Side-chain changes in a nanobody against the protease ESD4

The starting design is a nanobody that meets its target, ubiquitin-like-specific protease ESD4 isoform X1 from Lolium perenne, mainly through CDR2 and CDR3. All structures and outcomes here are computed predictions, with nothing measured at the bench. Residues are numbered sequentially along each chain, not by an antibody scheme.

Target: MAMQIFLPLNRGLHWYAAVIIPEERDIQILNSIPSMEPGDELQHTLEGIAAYLRMAEETLKEVSKSHKWPDYDVHLWNRTTIKNLPKQKDQSSCGLFVLLFIQYWTGKKLSKKNYTERCRHL

Starting design: QVKLEESGGGLVQAGGSLRLSCAASGRTDSIYAMGWFRQTPGKERELVAAISIRYGSTHYADSVKGRFTISRDNAKSTVYLQMNSLKPEDTAVYYCAALWGGYRWDYWGPGTQVTVSS

Here is the predicted structure of the unmutated complex.
């Protein structure tokens, strides 16, 4: 399974998730309220991560000898807004949706088997 | 609220050079990065090169590394793509794009054709 790094992010009163996918040089956006789009907090966070990865480059090369990072320029990678996600109808559940995305996102879709099992505990 | 205009495309022989320019106008104060994408028929656009406006850091696709150079004007409203050692595989429509507002590549130029003949 390709490496995925989940970033829970906040714009004002709305939580969403960004997913860094190094194998594809892509940033996926998982957002339960599509009309409440990310702002500059996304870019600022990605710039900070890129700076951190550059500072830690030697250590990361030793740990990730399996070649999971093609480069560290995450702040310049493509962004893909993911469609066909469960949509939030209220303004207070966005944190729960982010947690569900973290638990069940496979890179292309939410896992229905795991999502059904998780709903039993909510 | 941002307009992007490319120039510099055309026909060039393999091994030759070409320089693309992209001028941005309008609300440019919210541009975080500018870049060049290219597209061949039947394929998705691919990122070729990008430059961060705040930091000047650059990124290149593996297929162009060492041959292409992205740079920007001191005025920060124009970016350039110097394309050296061109190959027929570089033939594509090249699009300038801007990462406006920090979220996604929102603004695109109309594209300029680059054709590399063997």
């Amino acid at each position: 399974m390709a490496m995925q790094i989940f970033l829970p992010l906040n714009r004002g009163l709305h939580w969403y998730a960004a997913v860094i996918i190094p194998e594809e040089r892509d940033i996926q956006i998982l957002n339960s309220i599509p009309s409440m789009e990310p702002g500059d907090e996304l870019q600022h966070t990605l710039e900070g991560i890129a700076a951190y990865l550059r500072m830690a480059e030697e250590t990361l090369k030793e740990v990730s000898k399996s070649h999971k990072w093609p480069d560290y320029d995450v702040h310049l990678w493509n962004r893909t807004t993911i469609k066909n996600l469960p949509k939030q109808k209220d303004q207070s559940s966005c944190g729960l949706f982010v947690l569900l995305f973290i638990q069940y996102w496979t890179g292309k879709k939410l896992s229905k088997k795991n999502y059904t099992e998780r709903c039993r505990h909510l | 609220q941002v307009k992007l205009e490319e120039s510099g495309g055309g026909l060039v022989q393999a091994g030759g050079s070409l320089r693309l320019s992209c001028a941005a106008s309008g609300r440019t104060d919210s541009i975080y990065a500018m870049g060049w994408f290219r597209q061949t028929p039947g394929k998705e656009r691919e990122l070729v090169a990008a430059i961060s406006i705040r930091y000047g850091s650059t990124h290149y696709a593996d297929s162009v590394k060492g041959r292409f150079t992205i740079s920007r004007d001191n005025a920060k409203s124009t970016v350039y793509l110097q394309m050296n050692s061109l190959k027929p595989e570089d033939t594509a429509v090249y699009y300038c794009a801007a990462l406006w507002g920090g979220y996604r590549w929102d603004y695109w130029g109309p594209g300029t054709q680059v054709t590399v003949s063997s």

In CDR1, Y32 rests on target D40 and Q43. In CDR2, R54 forms a salt bridge with target E47, while S57 and H59 hydrogen-bond to target H75 and D73. In CDR3, L99 lies against target R79, Y103 covers target I29, E37 and P38, and R104 pairs with that same glutamate.

1. R104G+W105Y ranks better than the start and becomes the running best. The tryptophan only grazes target residues 76 to 79, whereas the tyrosine packs on N78 and hydrogen-bonds to the L76 backbone. Glycine gives up the salt bridge to target E37, and binder residues 101 to 103 lose three backbone hydrogen bonds. A better seat at 105 may outweigh these losses, but the two changes are not separated.

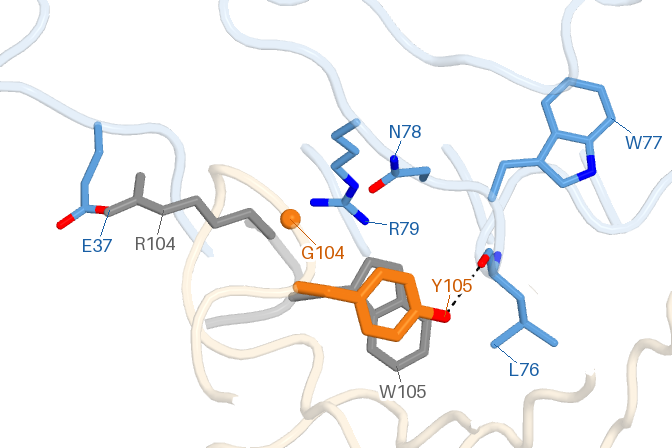
R104G+W105Y near target E37 and L76 to R79, with old side chains gray, new ones orange and target residues blue. Each close-up shows one of several predicted models, with close polar atoms joined by dashes; the text follows the consensus of the predictions, so the two can differ.

2. Y105F ranks about level with the running best, which stays. The hydrogen bond to target L76 goes, but the ring still packs on target N78 and the backbone now bonds to it. The hydroxyl appears dispensable.

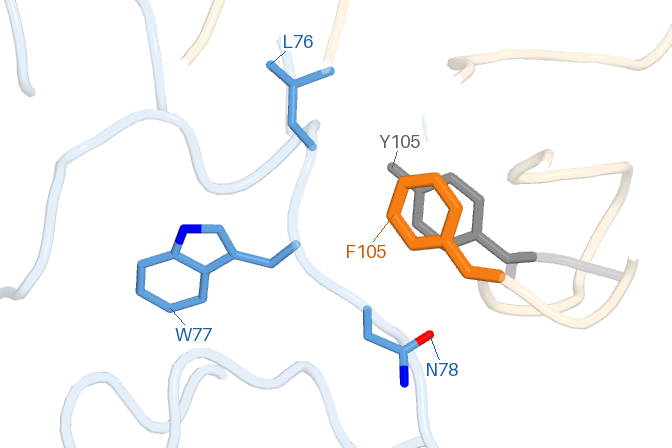
Y105F beside target L76, W77 and N78.

3. L99Y is expected to be a much weaker binder and is dropped. Leucine packs only on target R79; tyrosine adds packing on H75 and L76 and hydrogen bonds to R79 and the W77 backbone. Binder Y105, however, loses its packing on target N78, so the larger ring may gain its contacts at a neighbor's expense.

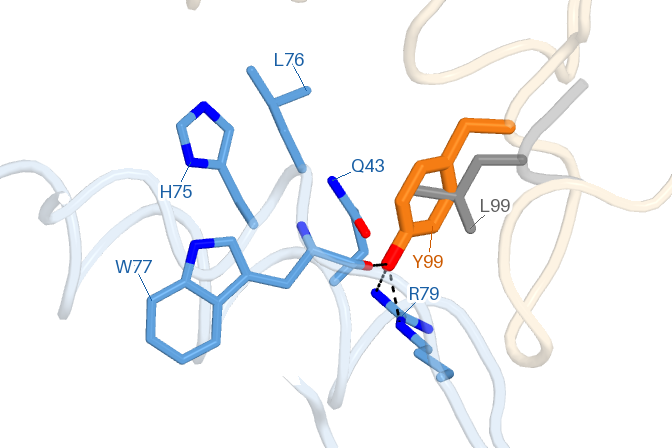
L99Y among target H75, L76, W77 and R79.

4. Y103Q ranks better and is carried forward. Glutamine trades the tyrosine's packing on target I29, E37, P38 and T81 for a hydrogen bond to E37. An amide is a reasonable partner for a carboxylate, though the contacts alone do not explain the gain.

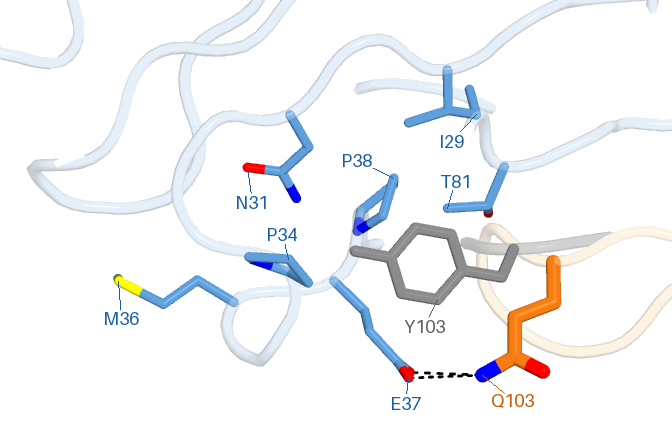
Y103Q near target I29, E37, P38 and T81.

5. G104R ranks far worse, so glycine stays. The restored arginine does not recover its salt bridge to target E37. It lies against target R79, which glycine merely brushes, and the two positive charges probably repel.

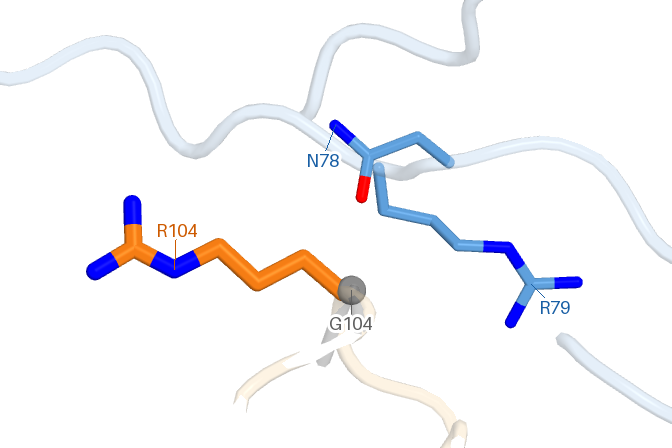
G104R beside target N78 and R79.

6. With G101A+Y105L, predicted binding is much weaker, and the mutant is set aside. It has no reliable pose from which to read new contacts. In the running best, G101 makes no lasting contact, while Y105 holds target L76 and N78. Either a stiffer loop or the missing ring could be responsible.

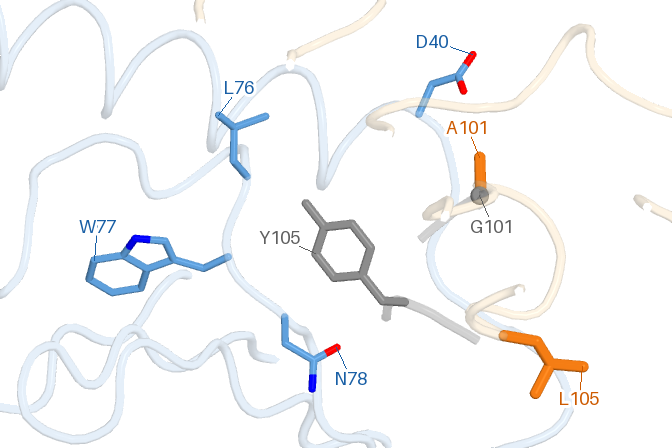
G101A+Y105L laid onto the earlier design's pose, with target D40, L76, W77 and N78.

7. S52R+Y55G+G102E falls far below the running best and cannot be placed with confidence. It removes the ring that packs on target E47 and puts large, charged side chains at two positions that only skim the target. No one change can be singled out.

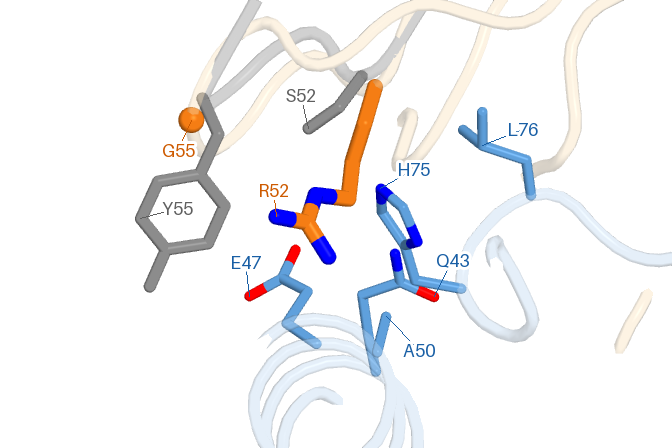
S52R and Y55G laid onto the earlier design's pose, with target E47, H75 and L76.

8. G104K is expected to bind far more weakly, and glycine is again kept. Like arginine, lysine ends up against target R79. Both results suggest that a long, positive side chain is unwelcome here, although charge and bulk cannot be told apart.

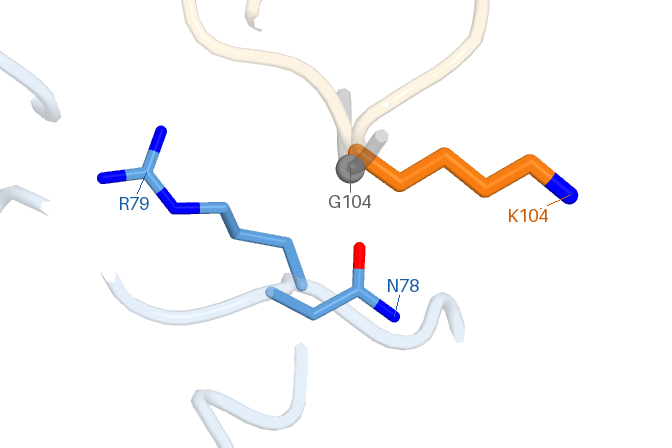
G104K beside target N78 and R79.

9. Y55H+Y105T ranks much worse and is dropped. Its docking is uncertain. Histidine offers target E47 a smaller ring, and threonine is probably too short to span target L76 and N78 as tyrosine does; either could matter.

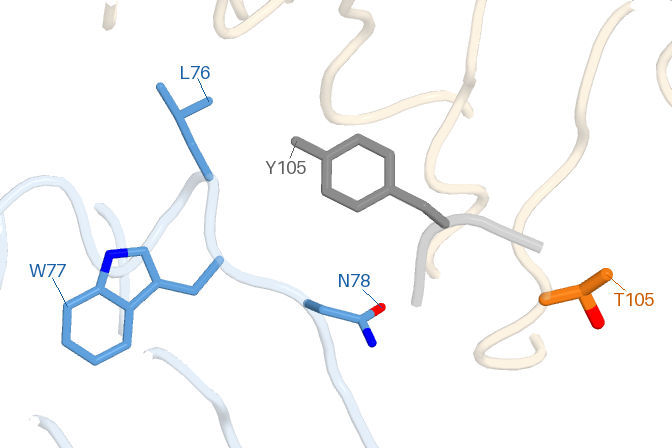
Y105T laid onto the earlier design's pose, with target L76, W77 and N78.

10. L99Y+Y105L also ranks far worse, leaving the running best in place. No dependable pose emerges. Tyrosine at 99 has already fared badly alone, and exchanging the ring that sits on target L76 and N78 for leucine brings no rescue.

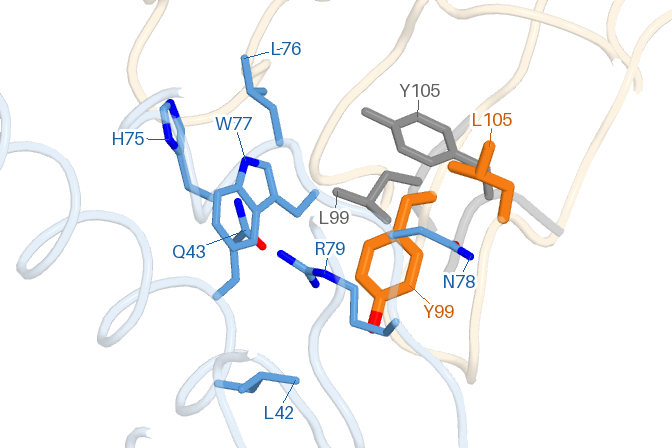
L99Y+Y105L laid onto the earlier design's pose, with target H75 to R79.

11. S52K is predicted to be a far weaker binder and is not kept. Serine sits at the edge of contact with target E47, H75 and L76. Lysine might seem a good partner for the glutamate, yet the complex loses its defined pose, perhaps because there is too little room. Crowding could also apply to the arginine in mutant 7.

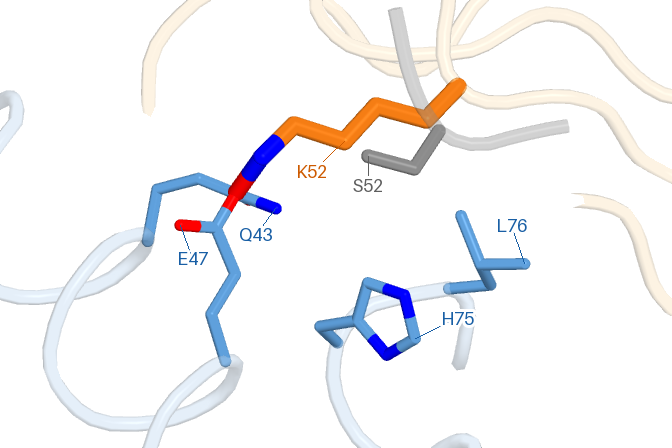
S52K near target E47, H75 and L76.

12. R54I+L99E ranks far below the running best and is discarded. The model finds no convincing placement for it. Isoleucine cannot replace the arginine's salt bridge to target E47 or its hydrogen bond to H44, and any attraction of the new glutamate to target R79 does not save the pair.

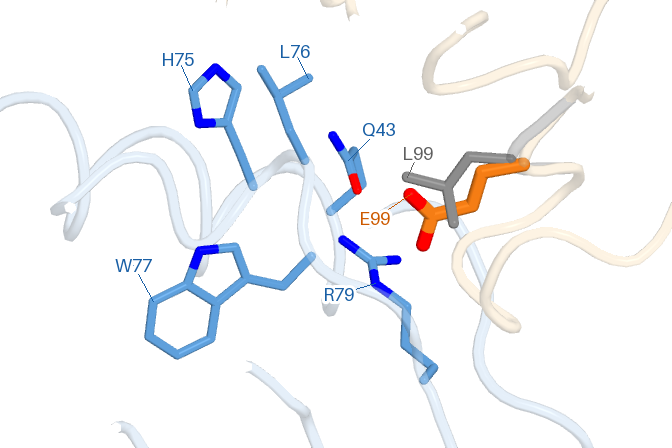
L99E laid onto the earlier design's pose, with target Q43, L76 and R79.

13. For Y32N+G102M+Y105T the ranking is far worse, and the running best stands. The pose is again unresolved. Two rings go at once, one from target D40 and Q43 and one from L76 and N78, while methionine adds bulk near target P38 and L42. Their separate costs are unknown.

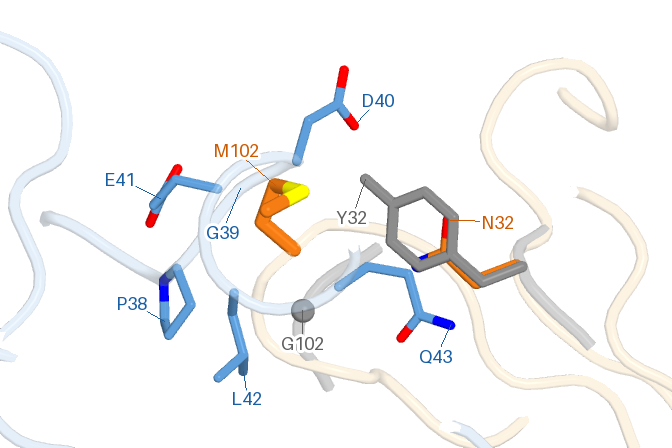
Y32N and G102M laid onto the earlier design's pose, with target P38, D40, L42 and Q43.

14. D29S+L99V+Q103F is expected to be a stronger binder and becomes the running best. The pose shifts. Where glutamine bonded to target E37, phenylalanine nestles among target R11, Y16, I29, N31, M36 and L42, and its backbone bonds to R79. Valine at 99 packs on target Q43 instead of R79, and binder residue 29 has no steady contact before or after. The binder's framework joins in, F37 on target N78 and L47 on target W77. The largely nonpolar pocket plausibly suits a ring without tyrosine's hydroxyl, but the three changes share the credit.

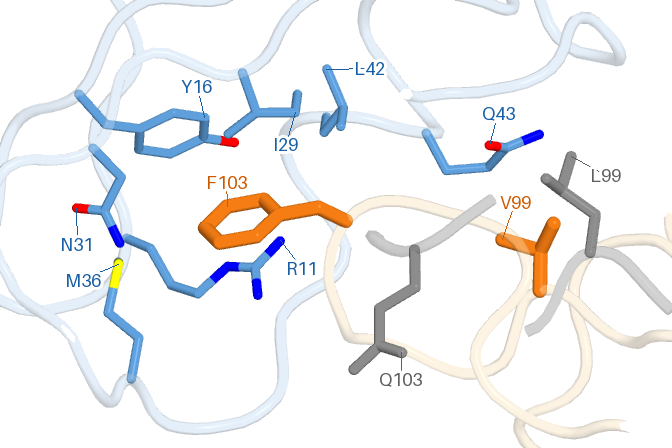
L99V and Q103F with target R11, Y16, I29, N31, M36, L42 and Q43.

15. F103I ranks far worse, so phenylalanine stays. Isoleucine keeps the backbone bond to target R79 but leaves the pocket and packs only on P38. Binder W100 loses its own packing on that proline, and G101 loses its bonds to target R11 and G39. Hydrophobicity alone is evidently not enough: the flat ring's reach seems to hold the loop in this pose.

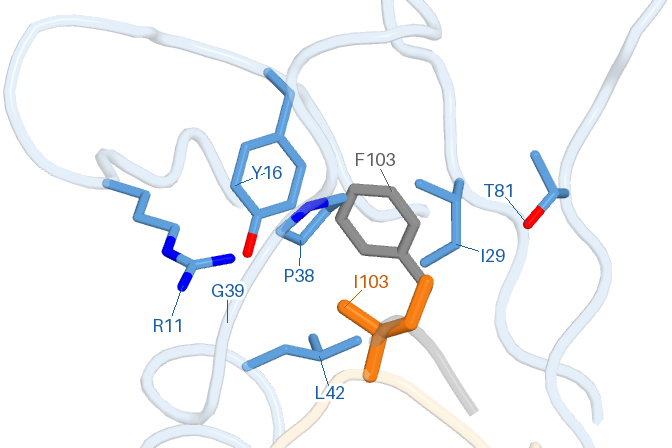
F103I with target R11, Y16, I29, P38 and L42.

16. S52A+R54G+G104A is expected to bind much more weakly and is rejected. It yields no trustworthy pose. As in mutant 12, the arginine that pairs with target E47 is gone, a plausible cause, though either alanine may contribute.

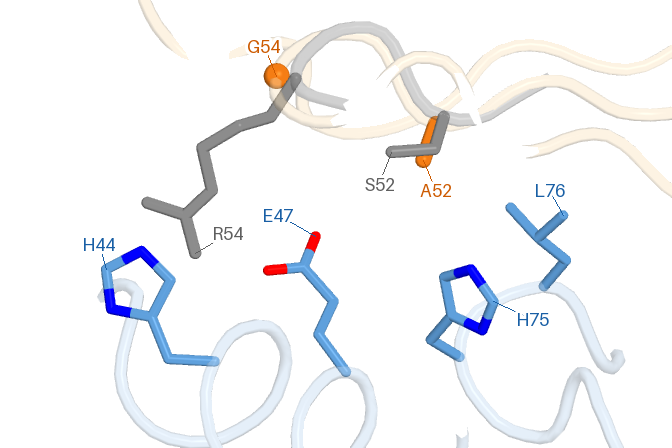
S52A and R54G near target H44, E47, H75 and L76.

The best design overall is mutant 14, which carries D29S+L99V+Y103F+R104G+W105Y relative to the start. It ranks far better than the start, and its interface is predicted with confidence.

Final design: QVKLEESGGGLVQAGGSLRLSCAASGRTSSIYAMGWFRQTPGKERELVAAISIRYGSTHYADSVKGRFTISRDNAKSTVYLQMNSLKPEDTAVYYCAAVWGGFGYDYWGPGTQVTVSS

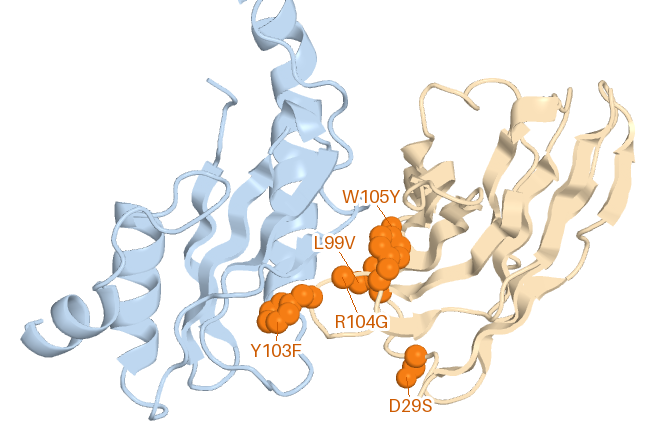
The whole final complex, with the target pale blue, the binder pale orange and side chains that differ from the start as orange spheres.

Against this target, the predictions favor a CDR3 with phenylalanine at 103, reaching the pocket around target Y16, I29, M36 and L42, and tyrosine or phenylalanine at 105, lying on target N78. They favor glycine at 104 and a modest aliphatic residue at 99. The glycines at 101 and 102 bond to target R11 through their backbones and seem worth keeping, as do Y32 on target D40 and Q43, R54 and Y55 on target E47, and the ring at 105, though these are replaced by unlike residues only alongside other changes. Binder S57, H59 and D62 supply untested polar links to target H75, D73 and R25. The clearest things to avoid are lysine or arginine at 104, lysine at 52, tyrosine at 99 and isoleucine at 103.